How does a protein grip a surface where greasy side chains lie among charged and polar ones? This largely helical site on a cysteine methyltransferase from Flavobacteriales mixes phenylalanine, methionine and isoleucine with lysine, glutamate and glutamine. A binder must cover the former without stripping water from the latter and offering nothing in return.

The target sequence: MIIPIVQTKSEIANSIKKDLILEVELNGKMKFDQILDIINQKMGICYRLLNANVEYIDGNNFGSFQLRIYATHEESQQVEFFLNKNKLLNTTVEYTCRKYS

The starting binder, a nanobody: QVQLVESGGGLVQAGDSLRVSCAGSGFTFSPAAMGWFRQAPGKEREFVASILYKEFRLYADSVRGRFTISRDNAESMMYLQMNSLKPEDTAVYYCAATRDEYVLAIRERNYDYWGQGTQVTVSS

Folding the sequences together gives this model.
Amino acid sequence: MIIPIVQTKSEIANSIKKDLILEVELNGKMKFDQILDIINQKMGICYRLLNANVEYIDGNNFGSFQLRIYATHEESQQVEFFLNKNKLLNTTVEYTCRKYS
Amino acid sequence: QVQLVESGGGLVQAGDSLRVSCAGSGFTFSPAAMGWFRQAPGKEREFVASILYKEFRLYADSVRGRFTISRDNAESMMYLQMNSLKPEDTAVYYCAATRDEYVLAIRERNYDYWGQGTQVTVSS
Repeated sequence: MIIPIVQTKSEIANSIKKDLILEVELNGKMKFDQILDIINQKMGICYRLLNANVEYIDGNNFGSFQLRIYATHEESQQVEFFLNKNKLLNTTVEYTCRKYS
Repeated sequence: QVQLVESGGGLVQAGDSLRVSCAGSGFTFSPAAMGWFRQAPGKEREFVASILYKEFRLYADSVRGRFTISRDNAESMMYLQMNSLKPEDTAVYYCAATRDEYVLAIRERNYDYWGQGTQVTVSS
């Protein structure tokens, strides 16, 4: 029997949670606290707030913030969809520990 | 009362294709998310695919590239096209729906409405 290669890169990586750094720019419409509640309370994604520069100007939230989240690829894709649908500029960077040789 | 009813299950050979359907009734058929889950004998129910609105699709790794989820809101239907079926795809397939656009669509606990399931059996 040939040993399947199925346990290689793709099948191992897709269900594994990774540390991701998420940067979001507020657009004056969604509130900072609302975004955090959706990510944590609705999506069930744990986060650590790393940095925030948020101002309340004329009734609206402006600025940016940075979260560390612990999420699978699928979870991070849905976070990105949520942010994009609400026109919140965002970037996500994977924090990768070197685990293979 | 919201009801979801699956159909289209059956017995097929490995390599065959099959399309299962989910009919919704009792509400406007525009839930934010719908999904397919499956349960093989003796195993926990697992995520297969989900679709948010008609735009964003998620698939389990085991089915990516072989299965396609779609919705027809005018007909209150959701579909799962299953190609290149394998014996390990044998399971009861359940459709599910939620009106909450903010919950993770891969988590079964986030779905409020469930069908009764349709059996798919893939023989070798």

Every structure and outcome here is computed, and none rests on a binding measurement. Numbering runs sequentially along each chain, with no antibody scheme. Each design alters the baseline, the best binder so far, and is compared with it.

What happens when the binder's CDR3 loop changes tyrosine 102 to tryptophan and valine 103 to methionine? The design ranks worse. Both side chains grow, but neither this binder nor the starting one is placed reliably on the target, so contacts offer no explanation.

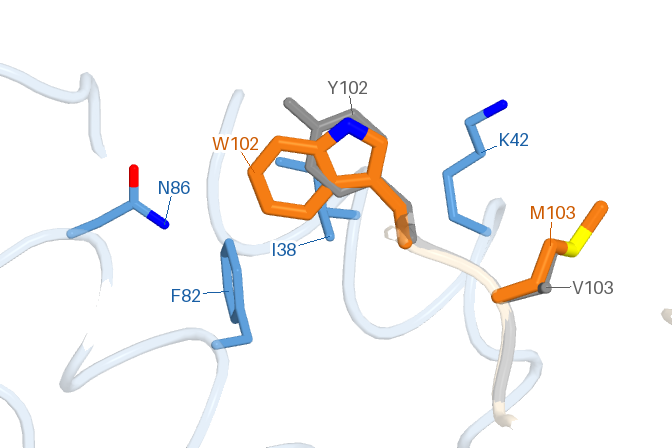
Tyrosine 102 to tryptophan and valine 103 to methionine, with the old binder overlaid on the new pose, old side chains gray, new ones orange, and target Ile38, Lys42, Phe82 and Asn86 blue. Dashes in these pictures mark polar contacts in a single prediction; only those that persist from model to model count as bonds in the text.

What about tyrosine 102 to valine alone? This is also expected to hurt. The binding geometry remains uncertain, though the result suggests that a small branched side chain cannot replace this ring.

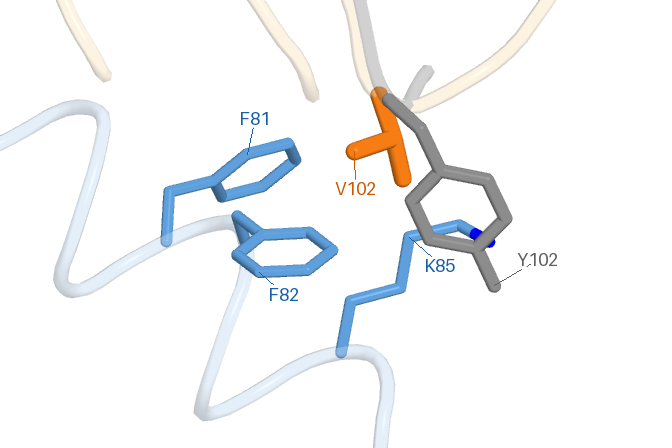
Tyrosine 102 to valine, overlaid on the new pose, near target Phe81, Phe82 and Lys85.

How does arginine 107 to tyrosine, further along CDR3, fare? It ranks better and becomes the baseline. A credible pose now emerges, with Tyr107 lying against target Glu75 and hydrogen bonding to it. Tyrosine plausibly suits glutamate by offering a ring to its carbon stem and a hydroxyl to its carboxylate.

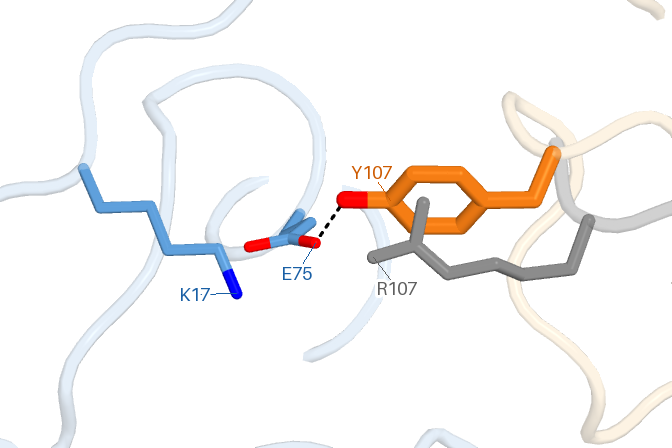
Arginine 107 to tyrosine, beside target Lys17 and Glu75.

In CDR2, what does leucine 58 to phenylalanine do? The calculation disfavors it. Leu58 rests on target Gln77, whereas the phenylalanine meets target Gln78, and binder Phe56 loses its own contact with Gln78. The new ring may be crowding out its neighbor.

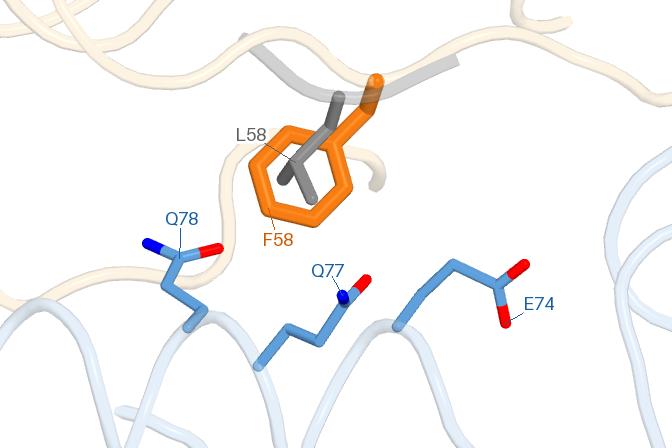
Leucine 58 to phenylalanine, with target Glu74, Gln77 and Gln78.

What follows from aspartate 100 to glutamine in CDR3? The ranking hardly moves, and the baseline stays. Asp100 forms a salt bridge with target Lys42, while glutamine finds no lasting partner, and binder Phe56 again leaves target Gln78. The bridge seems to add little here, perhaps because pairing charges costs them some hydration.

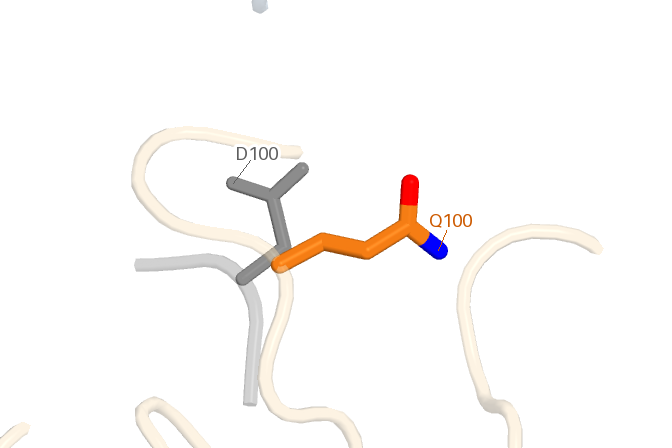
Aspartate 100 to glutamine, overlaid on the new pose, with no target residue near enough to draw.

What if alanine 32 to proline accompanies valine 103 to leucine? The pair is expected to help, and both are carried forward. Position 32, in CDR1, has no persistent target contact either way. Leu103 keeps the backbone hydrogen bond to target Gln78 and also reaches target Lys42. That added packing is a plausible cause, but the proline may contribute.

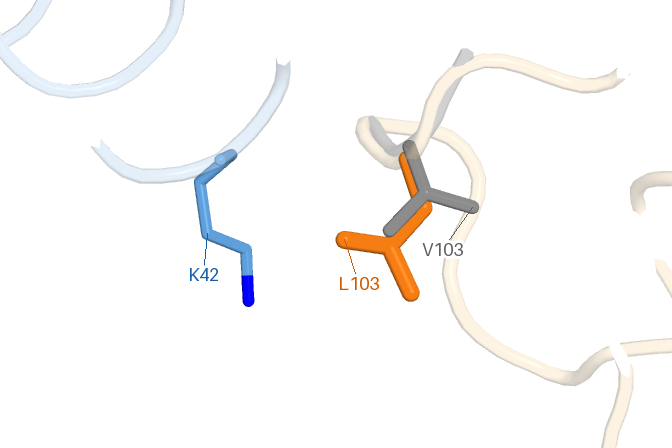
Valine 103 to leucine, next to target Lys42.

How do glutamate 55 to aspartate and tyrosine 107 to phenylalanine fare together? They rank far worse, and the binder can no longer be placed with confidence. In the baseline, Glu55 leans on target Phe81 and Tyr107 hydrogen bonds to target Glu75. Either the shorter acid or the missing hydroxyl could be responsible.

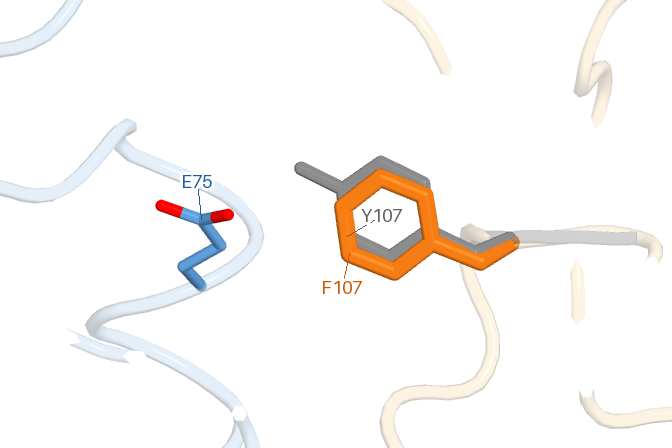
Tyrosine 107 to phenylalanine, beside target Glu75.

And tyrosine 59 to arginine with tyrosine 102 to histidine? The design ranks about level, and neither is kept. Position 59 only grazes target Glu74 before and after. His102 covers target Ile38, Lys42 and Phe82 as tyrosine does, suggesting that another flat ring of modest size can serve.

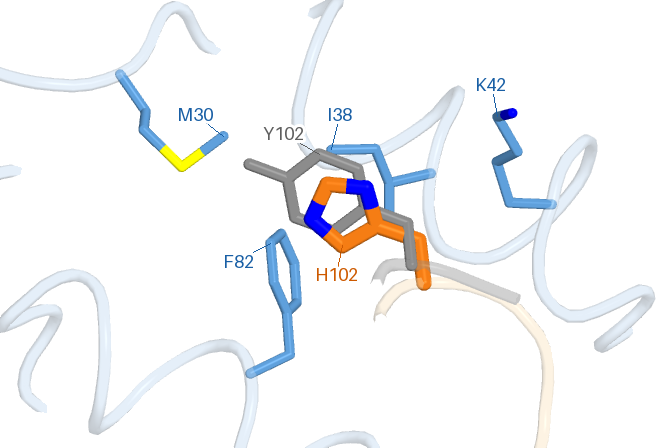
Tyrosine 102 to histidine, among target Met30, Ile38, Lys42 and Phe82.

What comes of leucine 52 to valine plus tyrosine 102 to valine? They are expected to hurt greatly, and no dependable pose remains. Leu52 had rested on target Gln78 and Phe81, and Tyr102 on target Ile38, Lys42 and Phe82. Shortening both probably loosens CDR2 and CDR3 at once.

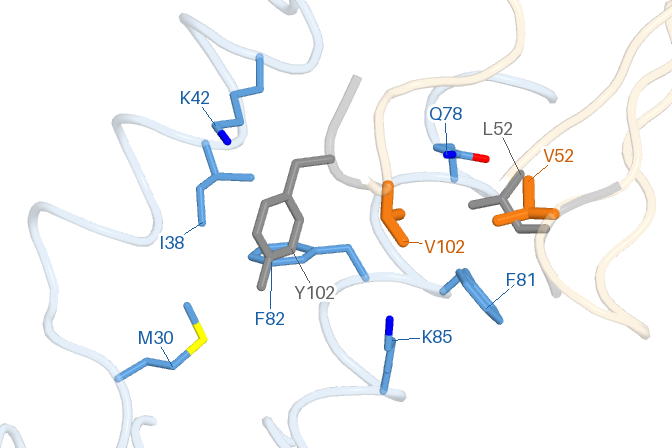
Leucine 52 to valine and tyrosine 102 to valine, with target residues including Ile38, Lys42, Gln78, Phe81 and Phe82.

Where do tyrosine 53 to phenylalanine and alanine 105 to valine lead? The design ranks far better and is the new baseline. Phe53 keeps the tyrosine's contacts with target Phe81 and Lys85. Val105 retains a backbone hydrogen bond to target Gln78 and adds packing against it. Valine may shelter that bond, and losing the hydroxyl may make the ring easier to bury, but their shares cannot be separated.

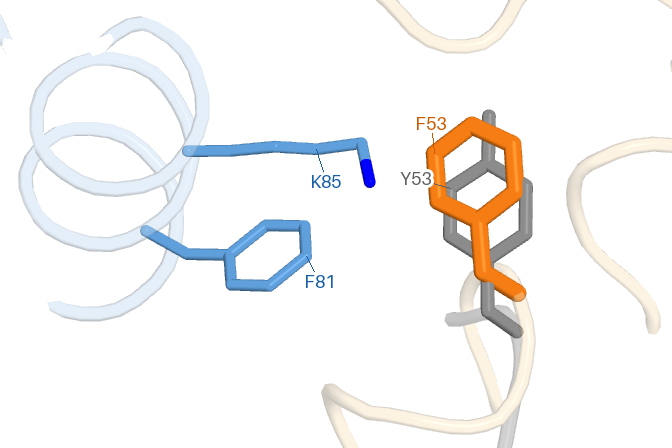
Tyrosine 53 to phenylalanine, beside target Phe81 and Lys85.

What of phenylalanine 56 to tyrosine with tyrosine 102 to isoleucine? The calculation strongly disfavors them. Tyr56 gains a hydrogen bond to the backbone of target Gln77 but gives up target Gln78. Ile102 touches target Lys42 without reaching Ile38 or Phe82. Elsewhere, binder Glu101 gains a backbone hydrogen bond to target Gln78, while binder Glu55 leaves target Phe81. The new bonds apparently do not repay the lost packing.

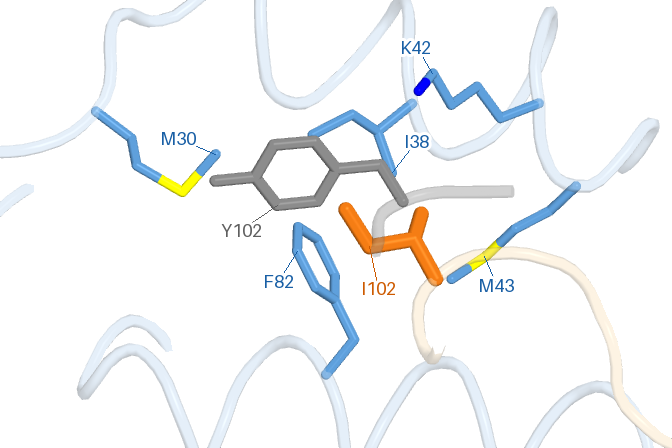
Tyrosine 102 to isoleucine, among target Met30, Ile38, Lys42, Met43 and Phe82.

How does the binder take leucine 52 to alanine with tyrosine 107 to leucine? It ranks far worse, and its placement becomes uncertain. Alanine probably falls short of target Gln78 and Phe81, and a leucine side chain cannot hydrogen bond to target Glu75. Either loss could matter.

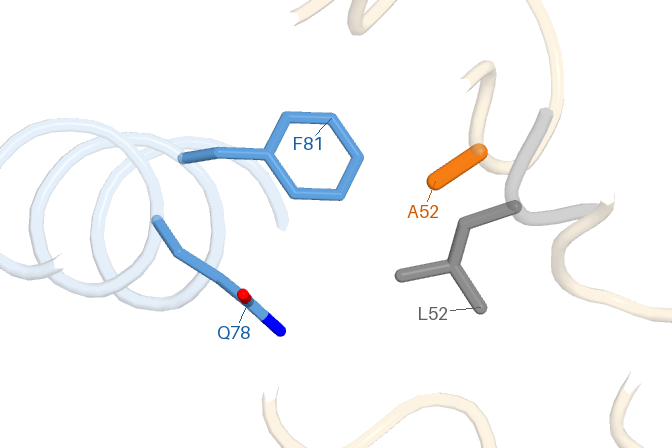
Leucine 52 to alanine, near target Gln78 and Phe81.

What happens with phenylalanine 53 back to tyrosine and leucine 103 to glycine? This is expected to hurt. The ring at 53 still meets target Phe81 and Lys85, and Gly103 keeps the backbone bond to target Gln78. However, the pose shifts, and target Lys42 loses both the leucine's packing and its salt bridge with binder Asp100. Glycine's flexibility may contribute, as may the restored hydroxyl.

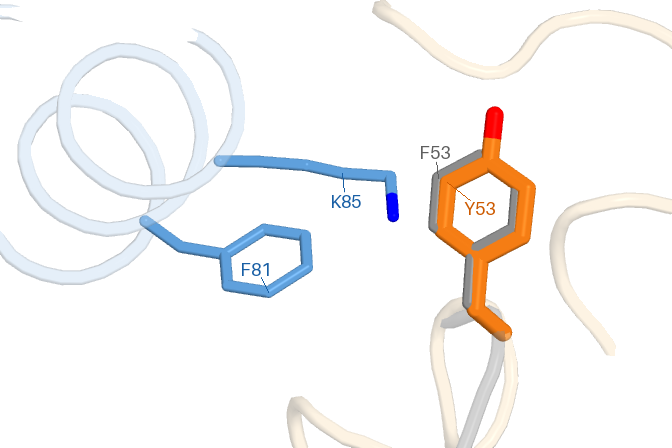
Phenylalanine 53 to tyrosine, overlaid on the new pose, with target Phe81 and Lys85.

What is the effect of aspartate 100 to asparagine with tyrosine 102 to glycine? The design ranks far worse. Asn100 lets go of target Lys42, and Gly102 merely brushes target Lys42 and Met43. Binder Asp61 now meets target Asn14, and binder Glu101 makes a backbone hydrogen bond to Lys42. Since removing the charge at 100 was tolerated earlier, the missing ring is the likelier cause.

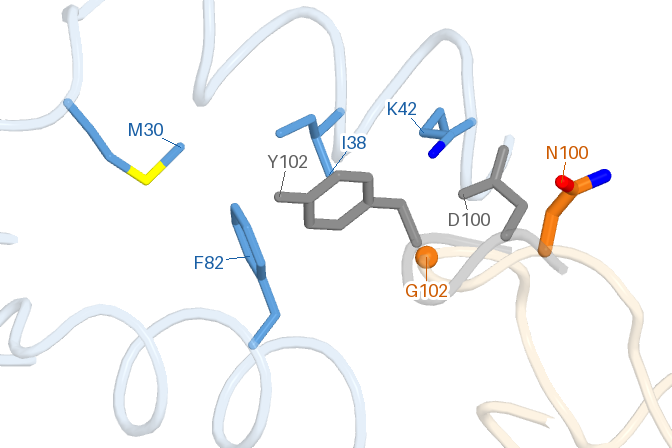
Aspartate 100 to asparagine and tyrosine 102 to glycine, with target Met30, Ile38, Lys42 and Phe82.

How about leucine 52 to lysine with leucine 104 to phenylalanine? The pair is heavily disfavored by the calculation. Phe104 keeps the leucine's target partners, Met43, Ile45, Glu75 and Gln78, while Lys52 holds target Phe81 but loses Gln78. Binder Leu103 parts from Lys42 and Gln78, and binder Val105 stops packing against Gln78. The added charge or bulk may be prying CDR3 away.

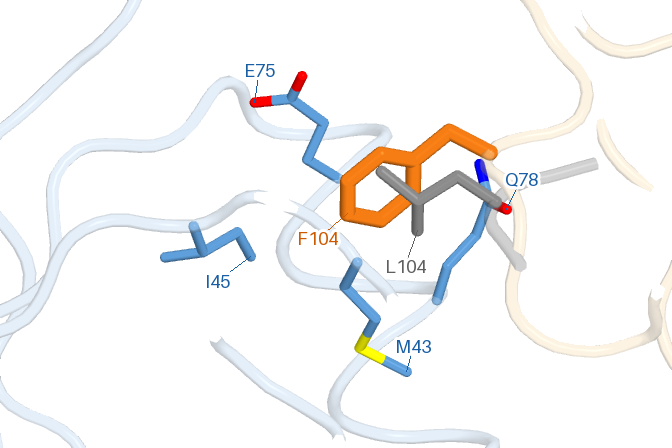
Leucine 104 to phenylalanine, among target Met43, Ile45, Glu75 and Gln78.

What does leucine 52 to threonine do by itself? It ranks far worse, leaving no trustworthy pose. This substitution isolates position 52, and suggests that a shorter, more polar side chain cannot span target Gln78 and Phe81.

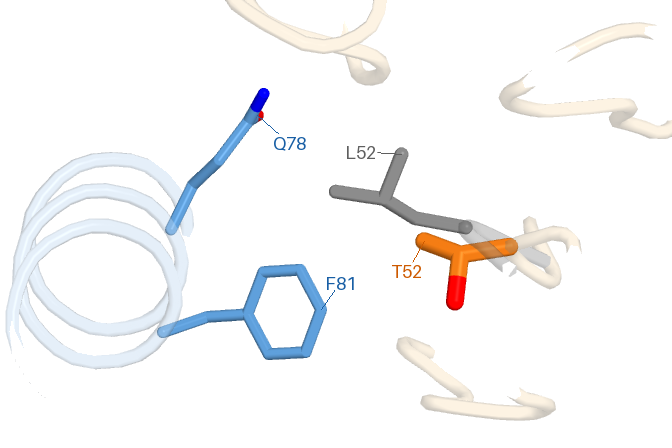
Leucine 52 to threonine, near target Gln78 and Phe81.

And leucine 52 to tryptophan? It too is expected to hurt greatly. Trp52 touches target Phe81 and Phe82 but abandons Gln78, and binder Phe53 loses its contact with Phe81. With smaller, charged and larger replacements all in disfavored designs, leucine's shape appears to matter as well as its greasiness.

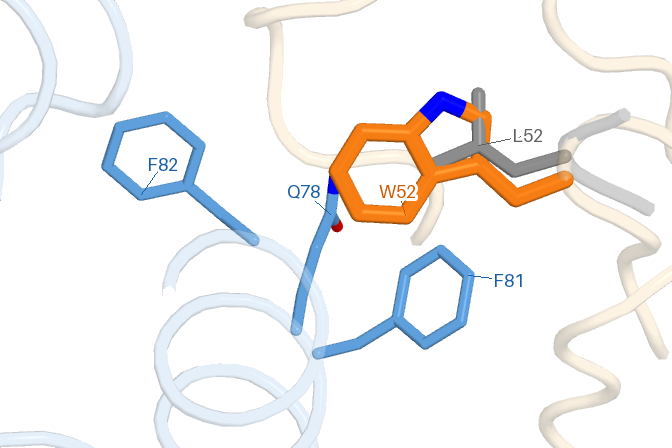
Leucine 52 to tryptophan, with target Gln78, Phe81 and Phe82.

What results from tyrosine 102 to valine with tyrosine 107 back to arginine? The design ranks far worse. Val102 still touches target Ile38, Lys42 and Phe82. Arg107 forms a salt bridge with target Glu75 and a hydrogen bond to the backbone of target Met43, while binder Leu52 slips off target Gln78. These contacts hardly explain so large a drop, though each residue has already ranked below tyrosine on its own.

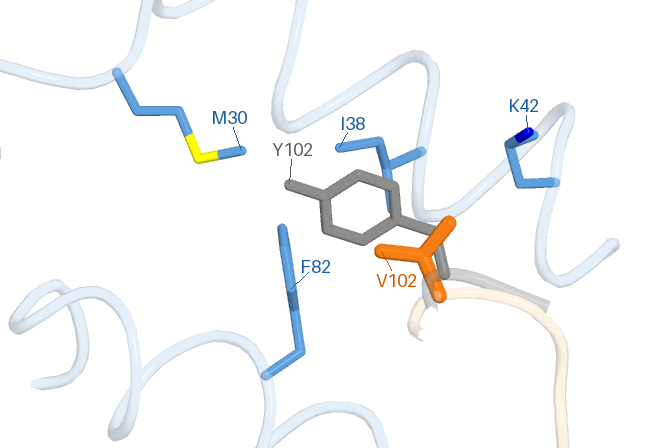
Tyrosine 102 to valine, among target Met30, Ile38, Lys42 and Phe82.

The best design overall combines alanine 32 to proline, tyrosine 53 to phenylalanine, valine 103 to leucine, alanine 105 to valine and arginine 107 to tyrosine. It ranks far better than the start, and its interface is predicted with confidence.

Its sequence: QVQLVESGGGLVQAGDSLRVSCAGSGFTFSPPAMGWFRQAPGKEREFVASILFKEFRLYADSVRGRFTISRDNAESMMYLQMNSLKPEDTAVYYCAATRDEYLLVIYERNYDYWGQGTQVTVSS

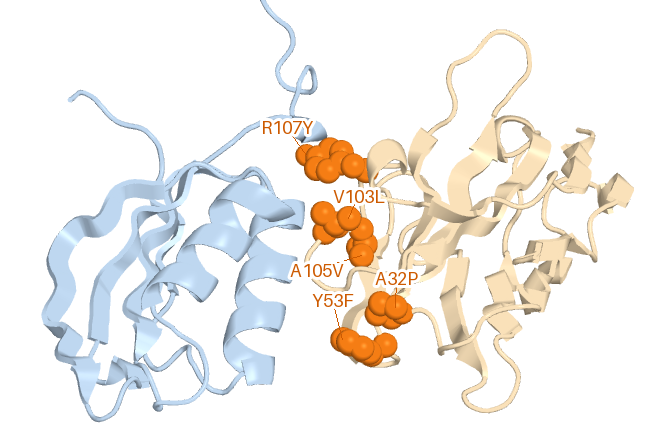
The whole final complex, with the target pale blue, the binder pale orange and side chains that differ from the start as orange spheres.

What, then, does this target want? The predictions favor close packing around its Gln78 and Phe81. In CDR2, that means leucine at 52 and phenylalanines at 53 and 56, with Glu55 lying on Phe81 and pairing with target Lys85. In CDR3, they favor aliphatic side chains at 103 to 105: Leu103 and Val105 make backbone hydrogen bonds to Gln78, and Leu104 reaches target Met43 and Ile45. Flanking these, they favor a modest aromatic ring at 102 against target Ile38, Lys42 and Phe82, and tyrosine at 107 against target Glu75.

The charge at binder position 100 appears dispensable. The predictions argue against resizing Leu52, putting phenylalanine at 58, removing the ring at 102 or 107, and trading established packing for an extra hydrogen bond or salt bridge.